# Mutating a minibinder against the potassium binding protein Kbp

The starting design is a helical minibinder of 93 residues, modelled against the potassium binding protein Kbp from Enterobacterales, possibly a single domain of it.

Target: MSILDKVKDIGSDLLKTVENSDEAKSTTANKDERTYTVQSGDTLSSIAKHFYSDAALYMKIFDANKSTLTSPDKIMPGQVLHIPE

Starting binder: SLTFAELIDLIEDANLPAEAKTKIIRASESIEFKEPAKFNKFLAENGDALKAILTGDGGDFDELKKILKKMLKEFGYSDDDIDEVIDAIDAAD

Folding the sequences together gives this model.
């Protein structure tokens, strides 16, 4: 039995596990989901302060919008953000 | 002695041009996102000075500019980006 045969077996098992776990996160829509349209002059911190009374929770908004945001400071007016509870 | 949330509150309430507030807050977000422990140390070392400057009525921003330049240089901002932030503080004054 070669080392290559063992690596193939492990890779197959990992792929099955990863496939099953990734799909749940892409469908976060539910009746409690709300959105906010970015206004001129907004920052994620100002939006977090508005919704959570805590500007430090800007990271919570960023994490909910990673599919469209590469960093917290890259928001643009007219952009629609998901605001998690 | 100064948290990120406290810094944001102080900047938003400060007598600064709106463009300057936005630029300072966005820089602070990017810095805290990239290097949170280093930024918390910076705020511990400089927070009392920042609080005094941002809560003052005087509008003397020379000390604010010094601290902001120090911050932006420590966290790898270009001279052009630093100049944009500093110029925004002066623009509507």

Two binder helices meet the target. On the first, Phe4 and Ile8 rest against Kbp's Ser45, Ala55, Ala56 and Tyr58, while Asp9 and Glu12 form salt bridges with its Lys49. On the second, Thr22, Ile25 and Arg26 follow the target's Gly41–Thr43 loop, Glu29 and Glu32 make hydrogen bonds, and Phe33 lies against Kbp's Met59, Phe62 and Pro72.

All structures, and all gains or losses in binding, are computed rather than measured. Mutations always refer to the binder, and each design is built from and compared with the best design so far.

## R26Q+E29Y

What happens when two charged residues on the second helix become neutral? The design underperforms badly in silico. Arg26 hydrogen-bonded to Kbp's Asp42 backbone, and Glu29 to its Leu44 and Ser45 backbone. No reliable pose remains, perhaps because tyrosine cannot replace a carboxylate that accepts several hydrogen bonds.

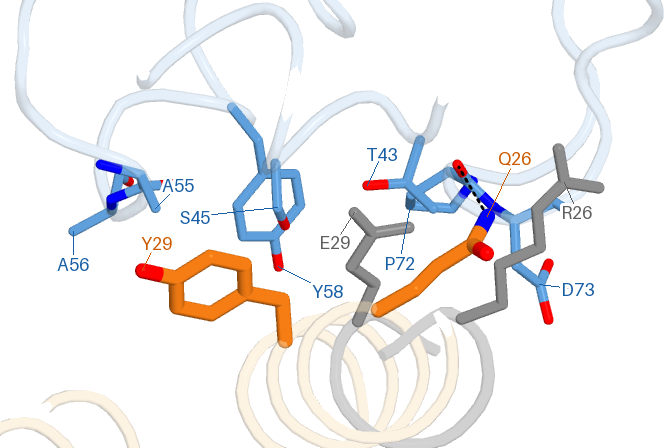
R26Q+E29Y near Kbp's Thr43, Ser45, Tyr58 and Asp73, with old side chains gray, new ones orange and target residues blue. Here and below, any dashes link polar atoms that lie close in one sampled model; the discussion ignores those that don't recur across predictions.

## D9L+E12D

How do a leucine and a shorter acid fare opposite Kbp's Lys49? They underperform in silico. Asp12 keeps its salt bridge, but Leu9 finds no lasting partner, and binder residues 4, 8 and 32 each lose some packing. Having only one, shorter acid there may shift the binder.

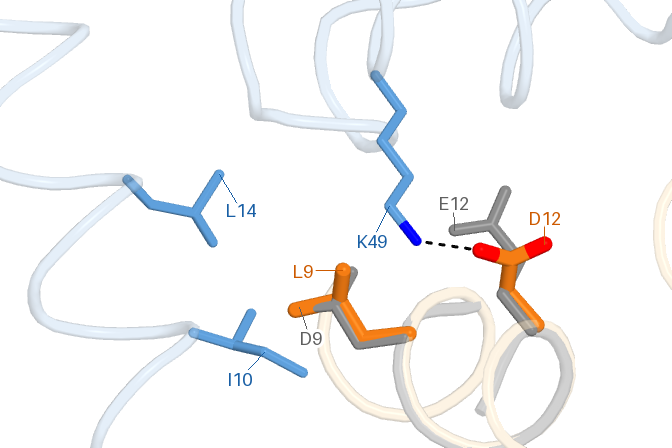
D9L+E12D near Kbp's Lys49, with the old binder laid onto the new pose.

## D9P+E12L

And with neither acid? This design underperforms by a wide margin, and its placement becomes uncertain. Neither new residue can form a salt bridge with the target's Lys49, and proline may also distort the first helix.

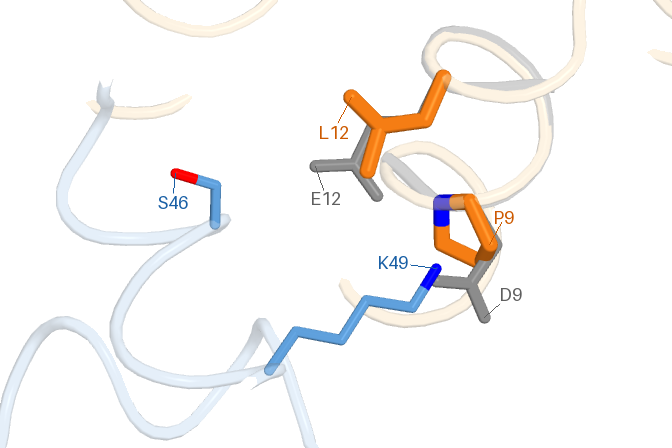
D9P+E12L near Kbp's Ser46 and Lys49, with the variant laid onto the earlier pose.

## E29F+S30Y

What do neighbouring aromatic rings do on the second helix? The computed result falls far short, with no dependable pose. Ser30 only grazed Kbp's Asp73, so the likelier cost is at position 29, where phenylalanine cannot accept glutamate's hydrogen bonds.

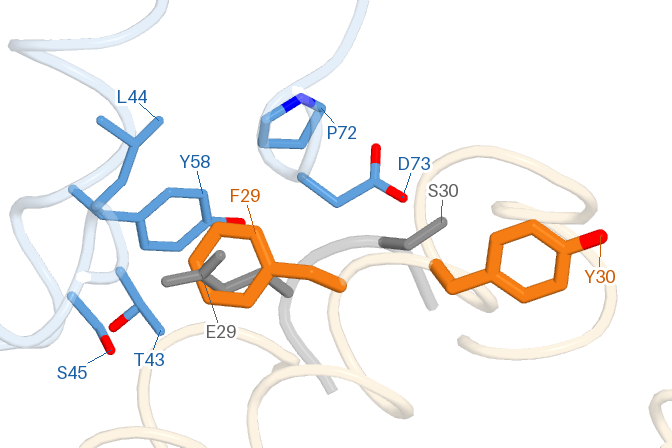
E29F+S30Y near Kbp's Leu44, Ser45, Tyr58 and Asp73.

## I25E+R26Y+E32K

How does rearranging that helix's charges turn out? It underperforms severely in silico, leaving no convincing complex. Ile25 packed against the target's Thr43, Arg26 bonded to its Asp42 backbone, and Glu32 bonded to its Tyr58. Any of these changes could be responsible.

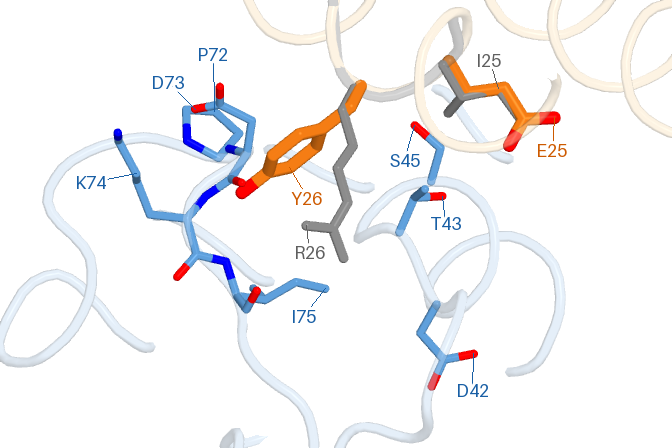
I25E and R26Y near Kbp's Asp42, Thr43 and Asp73, with the variant laid onto the earlier pose.

## E29I+E32L

Can hydrophobic side chains stand in for two glutamates? The prediction is far poorer, and docking is unreliable. Isoleucine and leucine suit packing, but cannot supply the side-chain hydrogen bonds that reached Kbp's Leu44, Ser45 and Tyr58.

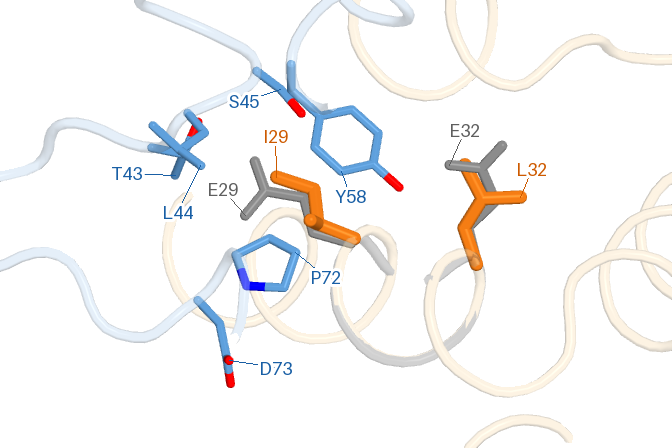
E29I+E32L near Kbp's Leu44, Ser45 and Tyr58, with the variant laid onto the earlier pose.

## F4I+E32I

What about two isoleucines beside Kbp's Tyr58? The pair underperforms in silico. Phe4 and Glu32 both packed against that ring, and Glu32 also hydrogen-bonded to it. The replacements only brush it, probably for lack of reach, although the binder's Phe33 gains contact with Kbp's Ser71.

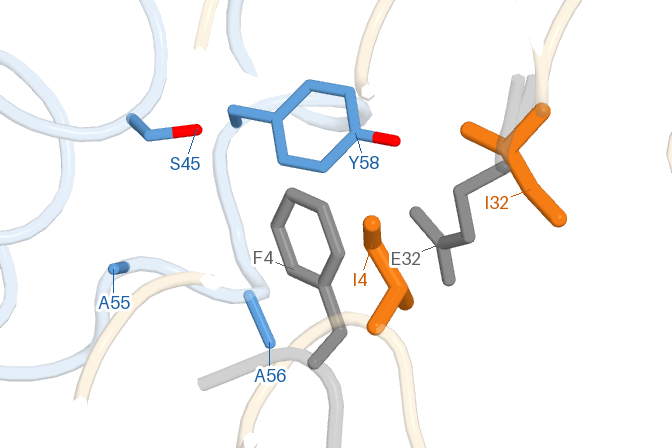
F4I+E32I near Kbp's Ala56 and Tyr58.

## T22V+F33Y

What follows from removing one hydroxyl and adding another? This design outperforms the start in silico, and both mutations are kept. Val22 packs against Kbp's Gly41, where threonine made a hydrogen bond. Tyr33 retains the ring's packing and adds hydrogen bonds to the target's Asp63 and, through backbone, Tyr58.

The binder's Glu29 and Ser30 also gain bonds, to Kbp's Tyr58 and Asp73 respectively. Neither mutation can be credited alone.

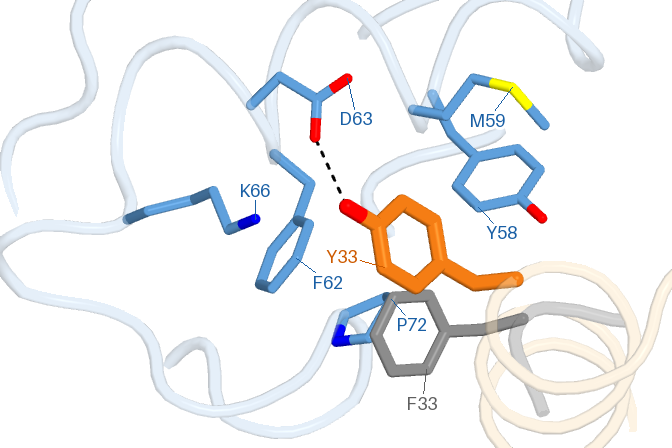
F33Y near Kbp's Tyr58, Met59, Phe62, Asp63 and Pro72.

## R26Y+Y33E

What if position 26 becomes aromatic and position 33 acidic? The design heavily underperforms in silico, with no settled pose. Arg26's charge disappears from beside Kbp's Asp42 and Asp73, while glutamate seems poorly suited to the nonpolar Met59, Phe62 and Pro72 that Tyr33 covered.

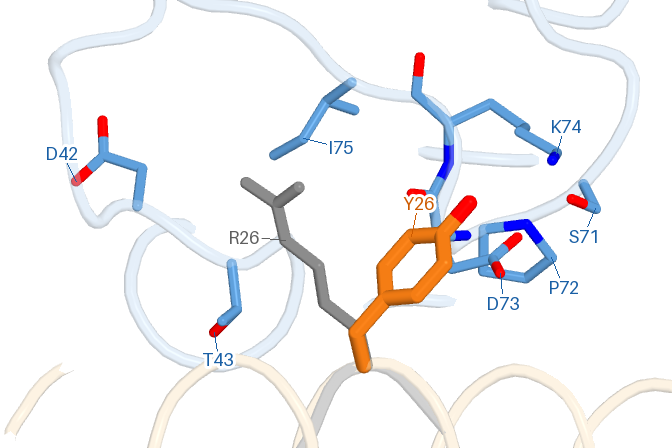
R26Y near Kbp's Asp42, Thr43 and Asp73, with the variant laid onto the earlier pose.

## E12Q+V22N

How do two amides compare? They perform about the same in silico and are not kept. Gln12 gives up the salt bridge to Kbp's Lys49, while Asn22 hydrogen-bonds to its Gly41 backbone, and contacts of the binder's Arg26 and Ser30 shift. Either Glu12's bridge is dispensable while Asp9 remains, or gains offset losses.

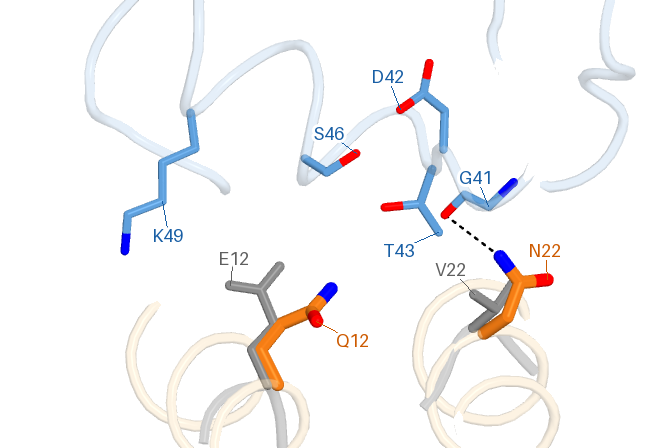
E12Q+V22N near Kbp's Gly41 and Lys49.

## F4Y+S30R

What comes of a new hydroxyl and a longer, positive side chain? Together they outperform the best design so far in silico, and both carry forward. Tyr4 keeps phenylalanine's packing, adds Kbp's Ala55 and hydrogen-bonds to its Ser45. Arg30 replaces serine's hydrogen bond to the target's Asp73 with packing, plausibly helped by opposite charges.

The gain comes even though Tyr33 loses its bond to Kbp's Asp63 and Arg26 its packing against Thr43.

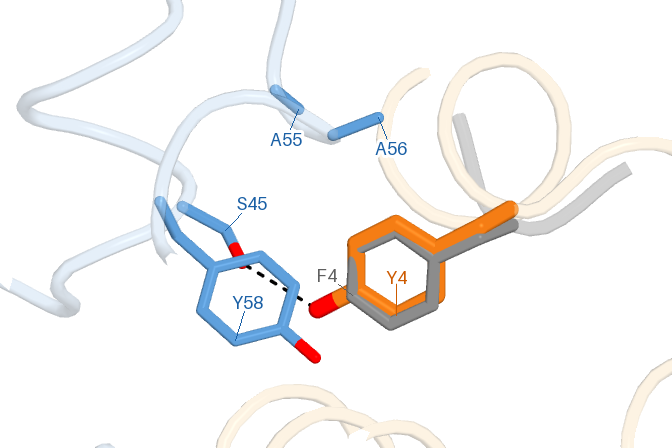
F4Y near Kbp's Ser45, Ala55, Ala56 and Tyr58.

## Y33A+D80A

What do two alanines do? They underperform greatly in silico, and the pose becomes doubtful. Asp80, on the binder's fifth helix, had no regular contact with the target. Tyr33 covered Kbp's Met59, Phe62 and Pro72, a surface that a methyl group can hardly span.

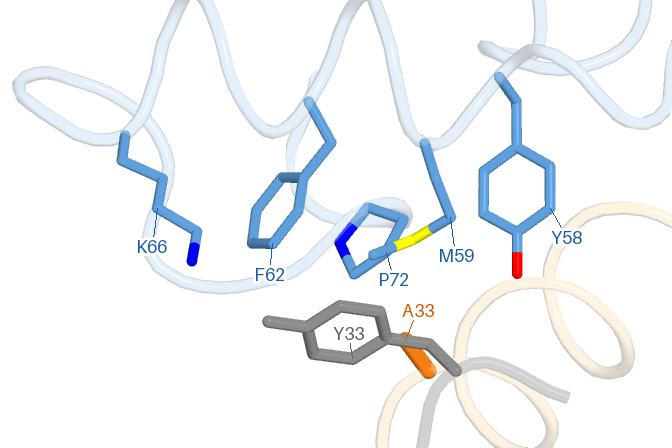
Y33A near Kbp's Met59, Phe62 and Pro72.

## Y33A+Y77F

Does pairing that alanine with a loop mutation change things? The design again underperforms by far, without a credible pose. The binder's Tyr77 had no persistent target contact either, so the shared loss of the ring at position 33 is the likeliest cause in both designs.

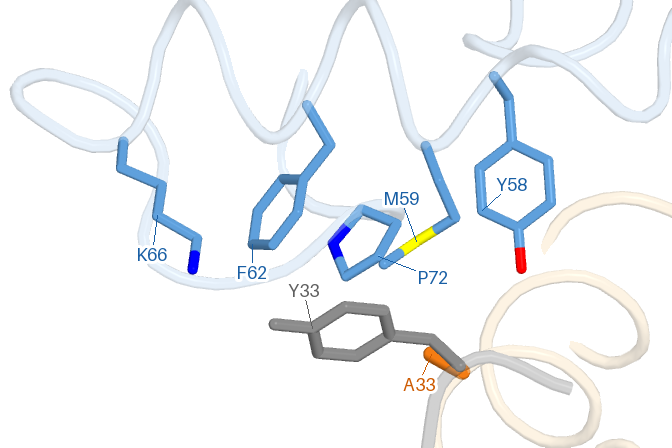
Y33A near Kbp's Tyr58, Met59, Phe62 and Pro72.

## A5L+E12W+R26M

How does a more hydrophobic face fare? It does far worse in silico and cannot be placed reliably. Leucine may crowd Kbp's Asp54–Ala56, which Ala5 just skimmed. Tryptophan cannot form a salt bridge with the target's Lys49, and methionine lacks arginine's donors for the Asp42 backbone.

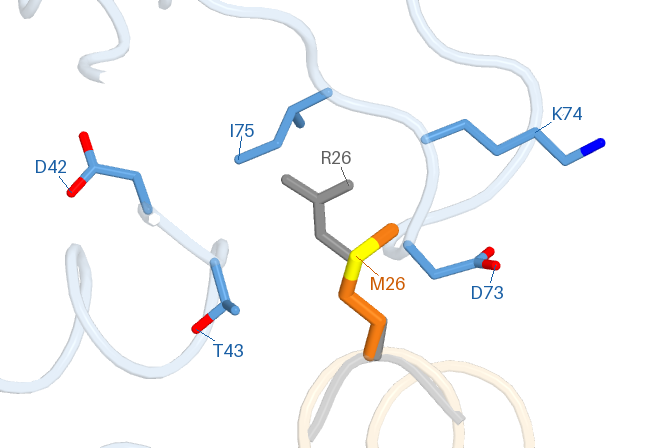
R26M near Kbp's Asp42 and Asp73, with the variant laid onto the earlier pose.

## D13N+A18K+A92P

What happens at three positions without regular target contacts? The trio outperforms the best design so far in silico and is kept. Lys18, on the second helix, lightly touches Kbp's Ser40 and Gly41, and Glu29 gains packing against its Pro72. Asn13, on the first helix, and Pro92, in a loop, still have no regular partners. These small contact changes do not clearly explain the gain.

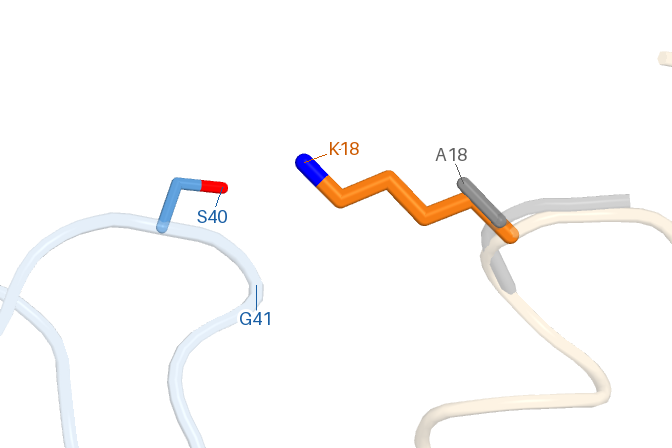
A18K near Kbp's Ser40 and Gly41.

## E29P+R30Y

How do proline and tyrosine behave within the second helix? The computed outcome is much poorer, with no trustworthy pose. Proline cannot make Glu29's side-chain bonds to Kbp's Leu44 and Ser45 and may kink the helix, while tyrosine removes a positive charge beside the target's Asp73.

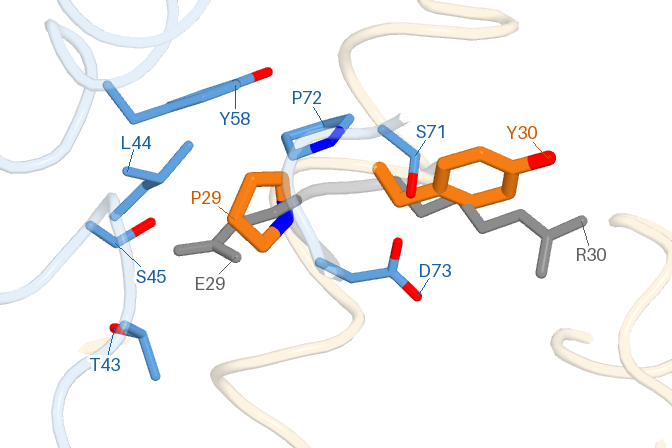
E29P+R30Y near Kbp's Leu44, Ser45, Tyr58 and Asp73.

## D9L+E29A

And a helix-friendly alanine at position 29, with leucine at 9? This too underperforms sharply in silico, leaving the docking unresolved. Both the carboxylate facing Kbp's Leu44 and Ser45 and one facing its Lys49 are gone. An earlier design containing D9L kept a pose, which points toward losing Glu29 as the larger cost.

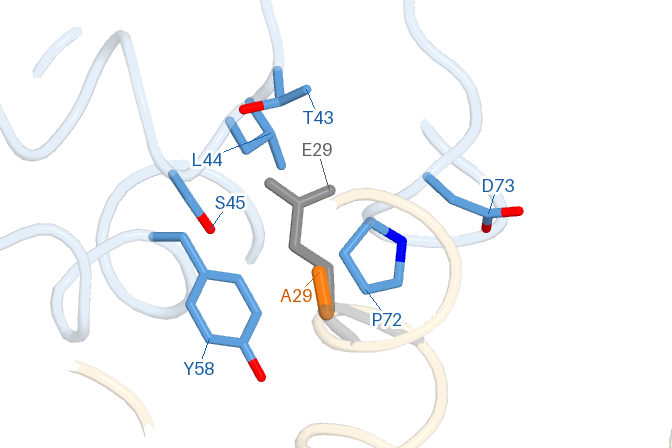
E29A near Kbp's Leu44, Ser45, Tyr58 and Pro72.

## What Kbp wants from a binder

The best design overall carries F4Y+D13N+A18K+T22V+S30R+F33Y+A92P. It far outperforms the start in silico, and its interface is predicted with confidence.

Final binder: SLTYAELIDLIENANLPKEAKVKIIRASERIEYKEPAKFNKFLAENGDALKAILTGDGGDFDELKKILKKMLKEFGYSDDDIDEVIDAIDAPD

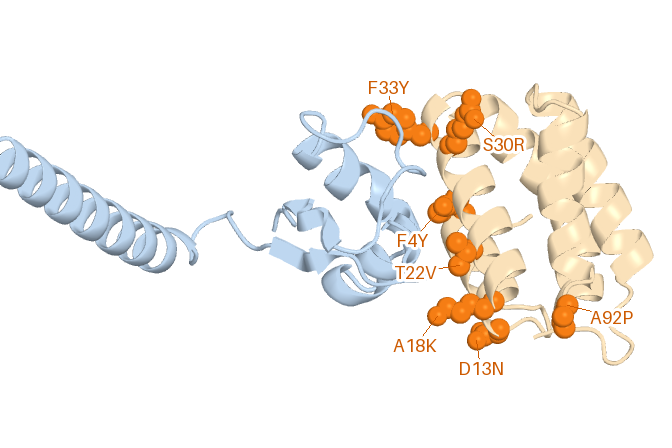
The final complex, with Kbp pale blue, the binder pale orange and side chains that differ from the start as orange spheres.

The predictions favor glutamate at binder position 29, accepting hydrogen bonds at Kbp's Leu44 and Ser45, and an aromatic ring at 33, covering its Met59, Phe62 and Pro72. They also favor arginine at 26, beside the target's Asp42 and Asp73. Every design that replaced Glu29, Arg26 or the ring fared far worse, though always with other mutations present.

Around that core, the modelled preference is for tyrosine at 4 and glutamate at 32 against Kbp's Tyr58, arginine at 30 near its Asp73, and acids at 9 and 12 facing its Lys49. Isoleucines at 8 and 25 supply packing, and position 22 appears tolerant.

The predictions argue against making these charged contacts hydrophobic, giving up either ring, or putting proline into the two interface helices.